# Designing a minibinder against the ribosomal silencing factor RsfS

Target, RsfS from Tissierellia: MTTQEKLDIIVKSCEDKKGIDIKVLDIQGMTSIADYFVIVSGNSSTQVDALAREIDEKLSEKGEGPQNLEGKNSSRWIILDFGDIIVHVFHKDEREYYNLERLWEENQDPQEEE

Starting binder, 67 residues: GIRVTDYRDGRTRTGTITARNVRDFLADLDEAPVPDRPAEFRDSRRRAVARLRRLFEALLARMLALQ

Co-folded model of the target and the binder:
Amino acid sequence: MTTQEKLDIIVKSCEDKKGIDIKVLDIQGMTSIADYFVIVSGNSSTQVDALAREIDEKLSEKGEGPQNLEGKNSSRWIILDFGDIIVHVFHKDEREYYNLERLWEENQDPQEEE
Amino acid sequence: GIRVTDYRDGRTRTGTITARNVRDFLADLDEAPVPDRPAEFRDSRRRAVARLRRLFEALLARMLALQ
Repeated sequence: MTTQEKLDIIVKSCEDKKGIDIKVLDIQGMTSIADYFVIVSGNSSTQVDALAREIDEKLSEKGEGPQNLEGKNSSRWIILDFGDIIVHVFHKDEREYYNLERLWEENQDPQEEE
Repeated sequence: GIRVTDYRDGRTRTGTITARNVRDFLADLDEAPVPDRPAEFRDSRRRAVARLRRLFEALLARMLALQ
């Protein structure tokens, strides 16, 4: 299964479980560790568990289950590591606290492409 | 630079990860307070933090090698 096919399943799983603030970071070429990070939030511990469970189940059904799964007992920050894709499922409070978005500075919107 | 797709609006934007931001993030991971939660939560969180730290340390090393 291609990385893009796996990514599509992950995003759909997040959407199906009403994942909040889904972001996909394409980091190909910056590191050999992974090609993509996926970040998603849940409003409650139950939703965080549901998100992580859905992603795990949908990829495991295709024989592509996570190589590592960390934090699942917390229901606050769960990491699903598929090798080429690393998925972060945060409770909204942990999303705000760790603020992974501070890792990059967004360029201006497309209107400034000149 | 990296590409970031935000699925709230479906827009993809370019961004720049900087070594400074990665270093600052890593420092905050080490200093983050552990919430008053059961020991199992604290252990799971510690392992998640360790995993994330390893990933971003490798990213930082790669960025510095490309200077």

The binder's first strand pairs with the target's strand from Ile22 to Asp26. Its second strand and helix 1 lie against the target's helical segment from Tyr97 to Trp104, while helix 2 crosses the target's sheet near Trp77 and reaches Met30. All structures and effects here are computed predictions, and real binding may differ.

Each step makes one or more replacements in the reference, the best design so far.

## The helix faces and the strands

The first step, I17R/L29S/R45M, is expected to give a much weaker binder. In the reference, binder Ile17 rests on the target's Leu103 and Trp104, while binder Leu29 and Arg45 meet target Tyr98. The variant has no reliably predicted pose. Polar side chains at two greasy contacts are a plausible cause, but no replacement is isolated. The starting design remains the reference.

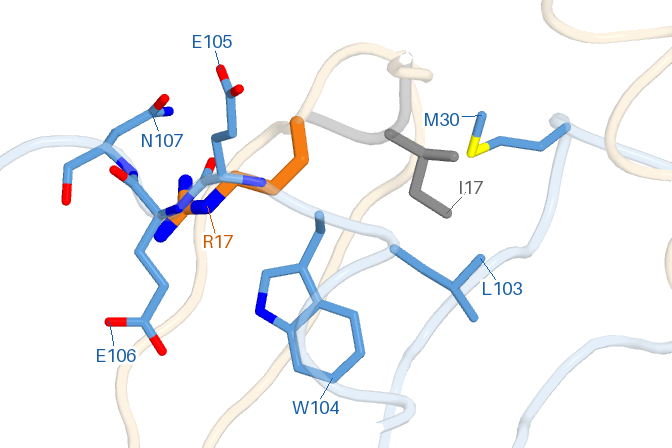
I17R near target Leu103 and Trp104, with the variant overlaid on the earlier pose: old side chain gray, new one orange, target residues blue. These views use one predicted model apiece and draw its polar contacts as dashes; the text counts only contacts that most of the models share.

With R11V/N21L/L59M, expected binding is about the same. Binder position 11 makes no steady contact either way. Leu21 trades a hydrogen bond to the backbone of target Arg102 for packing that extends to Trp104 and Glu105. Binder Met59 keeps target Thr31 but loses Met30. The set is not kept.

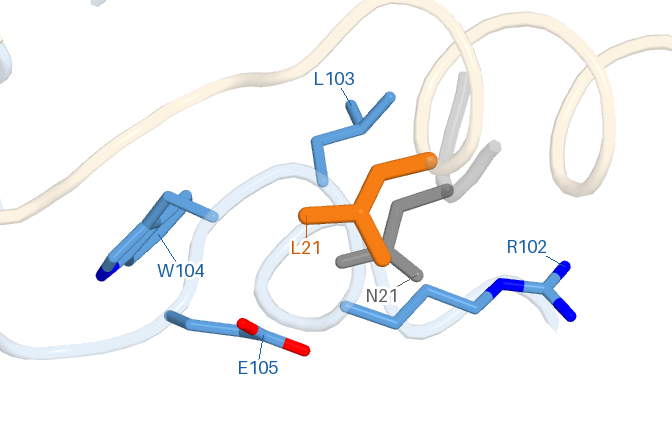
N21L beside target Arg102, Leu103, Trp104 and Glu105.

A48I/F56I is also expected to bind about as well as the reference, which stays. The larger Ile48 adds the target's Glu70, Gly71 and Trp77 to its contact with Ile79, whereas the smaller Ile56 keeps target Leu103 but loses Phe37. Gain and loss may cancel.

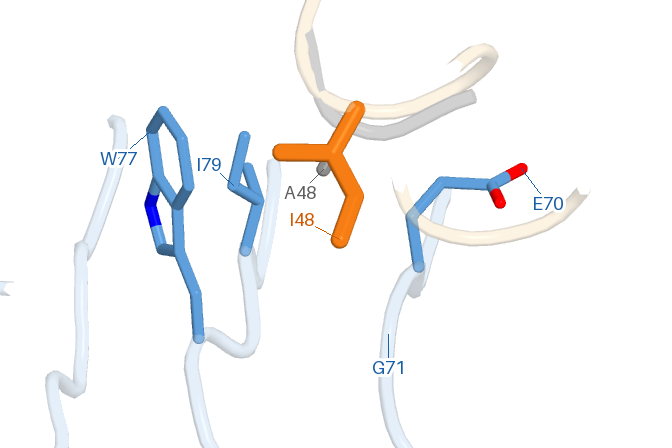
A48I among target Glu70, Gly71, Trp77 and Ile79.

F25A/F41Y/A58K makes little predicted difference and is dropped. Shrinking binder Phe25 removes most of its packing on the target's Leu100, Arg102 and Leu103. The hydroxyl of Tyr41 adds a hydrogen bond to target Glu94, and Lys58 touches target Ile33 as alanine did. The Phe25 ring appears dispensable, at least in this combination.

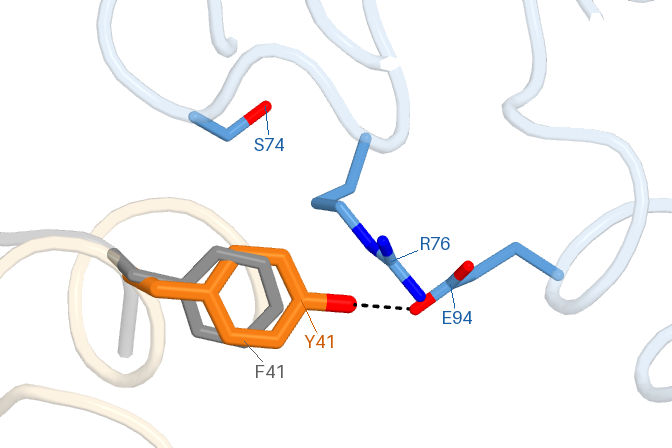
F41Y with target Ser74, Arg76 and Glu94.

R8Y/F41D is expected to be a weaker binder and is discarded. It removes binder Arg8's salt bridge to target Asp21, along with the ring that lay on target Ser74 and Arg76. The variant cannot be placed with confidence, so either loss could be responsible.

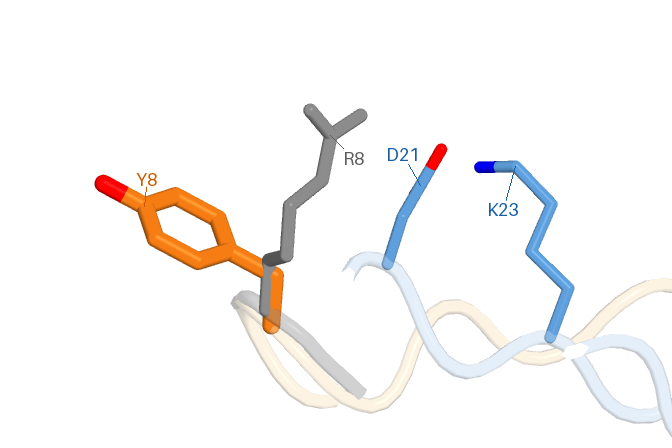
R8Y near target Asp21 and Lys23.

## Helix 1 and the polar contacts

F25Y alone leaves expected binding essentially unchanged. Tyrosine preserves the ring's packing on the target's Leu100, Arg102 and Leu103, and adds packing and a hydrogen bond to the backbone at target Tyr98. The new bond may only repay the water it displaces. Phe25 stays.

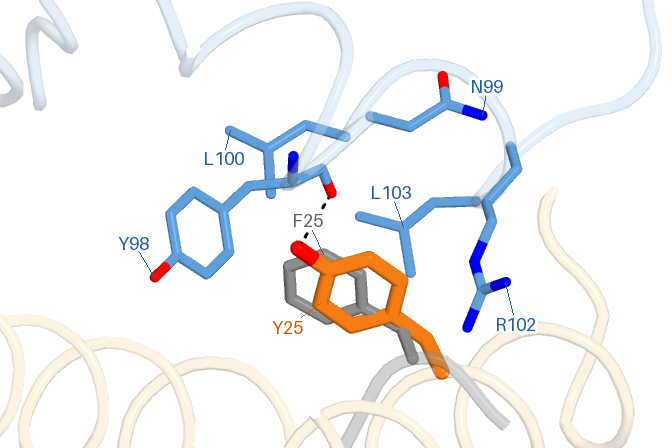
F25Y against target Tyr98, Leu100, Arg102 and Leu103.

After D28V, the design is expected to be neither stronger nor weaker. Binder Asp28 forms a salt bridge with target Arg102; valine gives this up but packs on that arginine and on target Tyr97 and Tyr98. The exchange looks even, and Asp28 is retained.

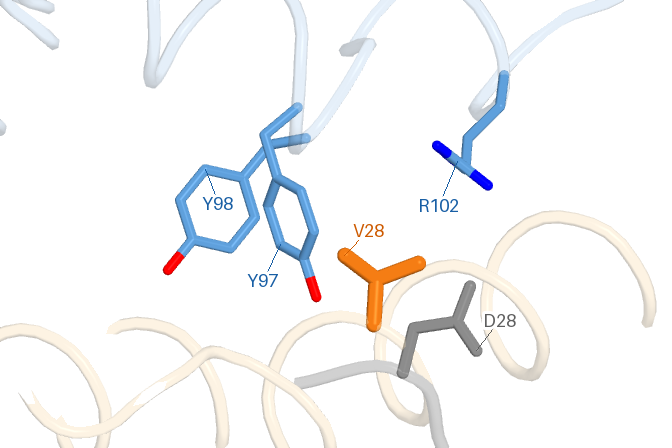
D28V beside target Tyr97, Tyr98 and Arg102.

Predicted strength likewise holds level with R51M. The binder loses its salt bridge to target Asp81, and methionine lies on target Glu70 and Ile79 instead. A flexible nonpolar chain seems an adequate substitute, but it is not carried forward.

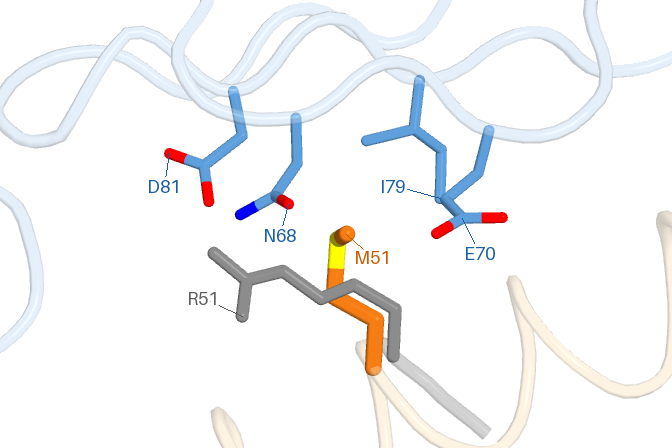
R51M near target Glu70, Ile79 and Asp81.

E40I is expected to give an equally strong binder. Isoleucine still touches target Asn73 but cannot form the glutamate's hydrogen bond, which suggests that this bond contributes little. The reference is still the starting design.

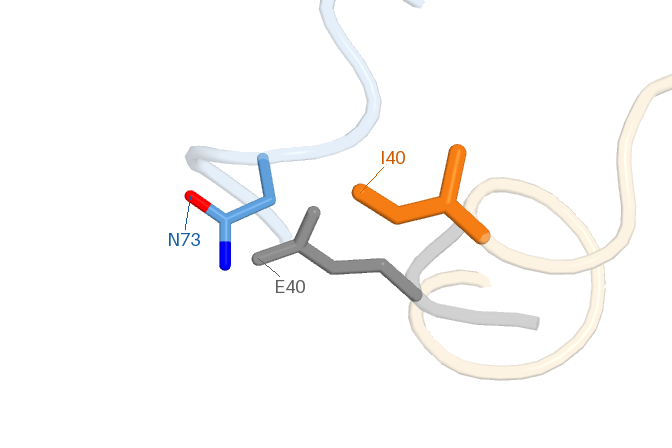
E40I next to target Asn73.

## Around the target's tryptophans

R45L is expected to be a much stronger binder and becomes the reference. Arginine hydrogen-bonded to target Tyr98, whereas leucine packs on target Trp77. Nearby, binder Val49 gains contact with Tyr98, and binder Arg37 forms a salt bridge with target Glu94. This aromatic patch probably suits a nonpolar side chain better than a charge that must shed water to enter it. Methionine here, in the first step, came with replacements that may have masked any benefit.

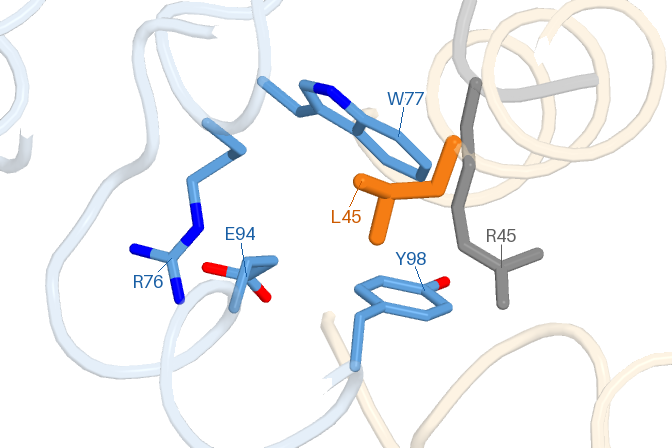
R45L among target Arg76, Trp77, Glu94 and Tyr98.

Adding T5V/G15R is expected to make a stronger binder again, and both are carried forward. Val5 keeps threonine's backbone pairing with target Val24, and its branched shape suits a strand. Where glycine hardly reached the target, Arg15 packs on Trp104 and forms a salt bridge with Glu101, though it also approaches the positive Lys23. The new contacts are at position 15, but the gain belongs to the pair.

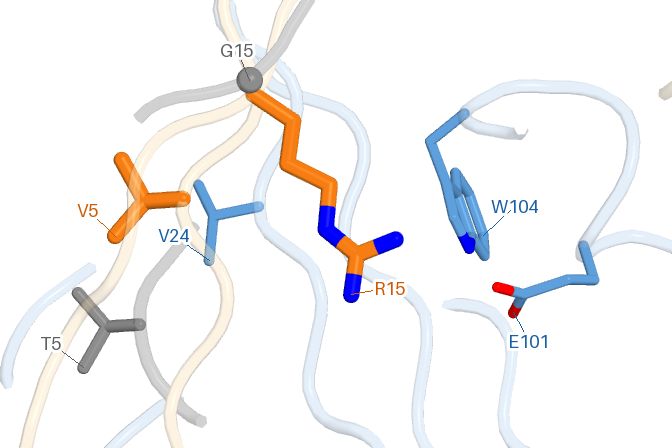
G15R and T5V with target Val24, Glu101 and Trp104, the old binder overlaid on the new pose.

I17L/R51Q/L52Y is expected to bind much more weakly and is rejected. Leu17 keeps the target's Leu103 and Trp104 but loses Leu25. Gln51 gives up salt bridges to target Glu70 and Asp81 and makes only glancing contact. Tyr52 keeps target Phe37 and Trp77 and extends to His88 and Phe90, perhaps crowding the sheet or burying its hydroxyl. The individual effects cannot be separated.

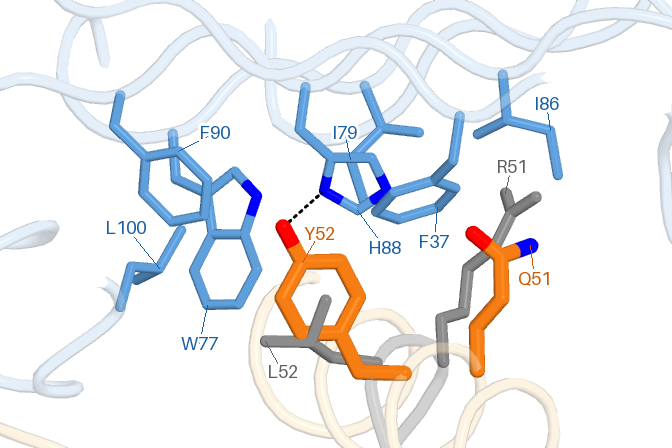
L52Y and R51Q over target Phe37, Trp77, Ile79, His88 and Phe90.

I2R/R62F/M63K is expected to be a far weaker binder too, and the reference stands. Binder Ile2 had packed on the target's Leu25 and Ile27, while Arg62 lay on target Met30 and Met63 just grazed it. No dependable pose emerges for the variant. A charge at the nonpolar position 2 is a likely liability, though it is not tested alone.

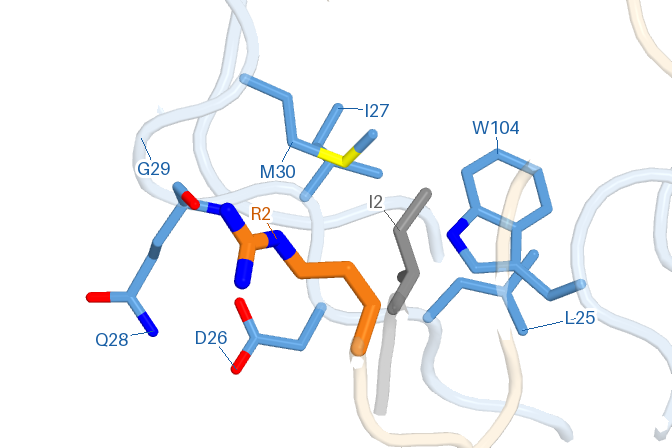
I2R near target Leu25, Ile27 and Met30.

## The helices and their connecting loop

With L45F, expected strength matches the reference, so leucine stays. Leucine touches the target's Trp77 and Tyr98; phenylalanine keeps Trp77 and exchanges Tyr98 for Arg76 and Glu94. The site appears to accept either nonpolar shape.

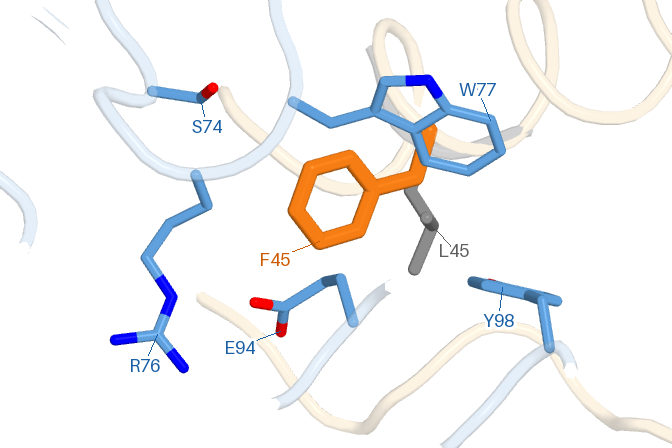
L45F among target Arg76, Trp77, Glu94 and Tyr98.

D24L brings no appreciable change in predicted binding and is not adopted. Both side chains pack on target Arg102, and leucine finds no additional partner.

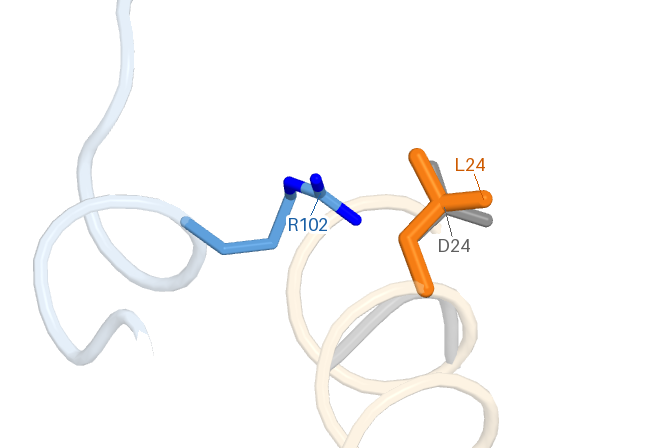
D24L beside target Arg102.

The step P33G/F41E/L45F is expected to yield a stronger binder, which becomes the reference. Binder Pro33 packed on and hydrogen-bonded to target Tyr97; glycine makes a backbone hydrogen bond to Tyr98 instead, and binder Ala32 takes over at Tyr97. Glu41 keeps only target Ser74, while Phe45 covers Arg76 and Glu94, which the ring at 41 used to touch, along with Trp77. Since L45F alone was neutral, the gain may come from a more adaptable loop, from moving the ring, or from both.

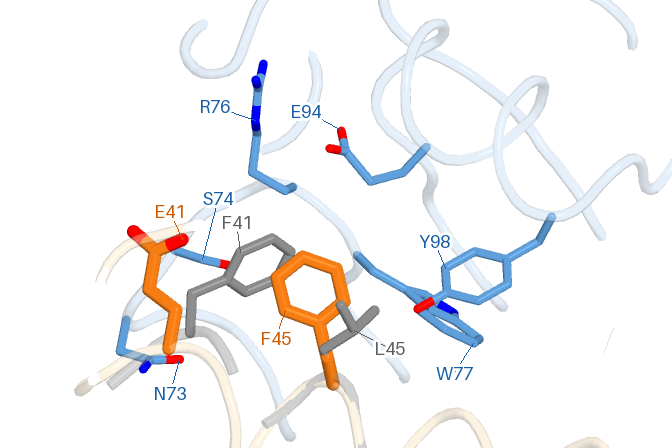
L45F and F41E near target Ser74, Arg76, Trp77 and Glu94.

R37Y/F45L is expected to give a weaker binder and is not kept. Tyr37 removes a positive charge near target Arg76 and hydrogen-bonds to Arg76 and Glu94, changes that look favorable. Leu45, however, touches only target Trp77, and the binder's loop loses contacts with target Tyr97 and Tyr98. Phenylalanine at 45 may matter more once position 41 has no ring, or Tyr37 may disturb the loop.

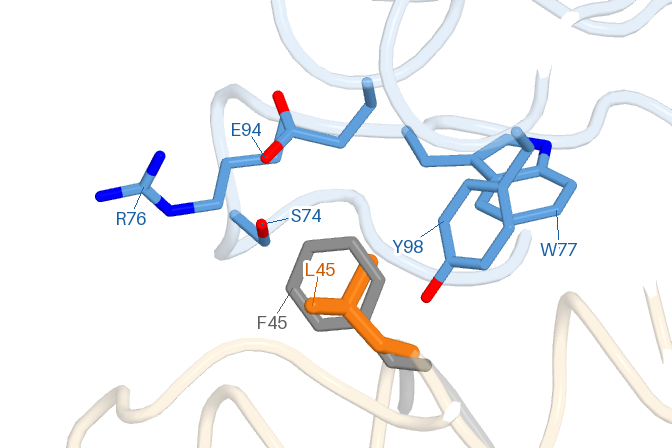
F45L among target Arg76, Trp77, Glu94 and Tyr98.

## The interface as a whole

The best design carries T5V/G15R/P33G/F41E/R45F. It is expected to be a much stronger binder than the start, and its interface is predicted with confidence.

Final binder: GIRVVDYRDGRTRTRTITARNVRDFLADLDEAGVPDRPAEERDSFRRAVARLRRLFEALLARMLALQ

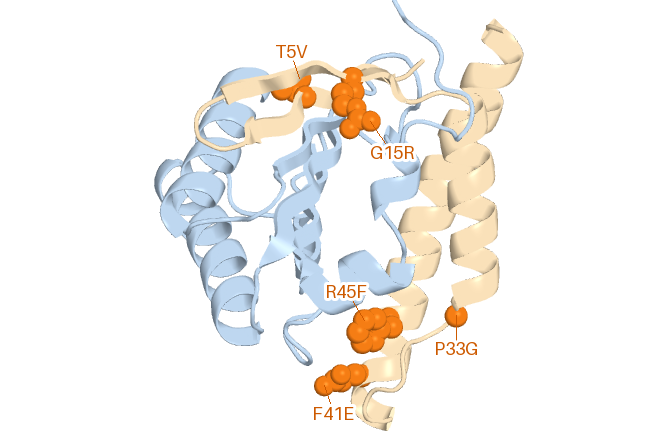
The final complex, with the target pale blue, the binder pale orange and side chains that differ from the start as orange spheres.

The predictions favor a nonpolar core beside an intact strand pairing, in which binder residues 3, 5 and 7 hydrogen-bond to the backbone of target Asp26, Val24 and Ile22. The clearest preference is at binder position 45, for leucine or phenylalanine rather than arginine against target Trp77. Binder Val49, Leu52 and Phe56 continue this surface across the target's Trp77, Phe37 and Leu103. Binder Ile2 and Ile17 cover target Leu25 and its neighbors, and binder Leu29 meets target Tyr98.

Around the core, the predictions favor Arg15 on target Trp104 together with Val5, and Gly33 together with Glu41 and Phe45. Binder positions 24, 28, 40 and 51 each tolerate a nonpolar side chain without predicted gain, so extra contacts alone are a poor guide.

Changes to avoid, each seen only in combination, are charged or polar side chains at binder positions 2, 17 and 29, tyrosine at 52, losing Arg8 together with the ring at 41, and pairing Tyr37 with Leu45 once that ring is gone.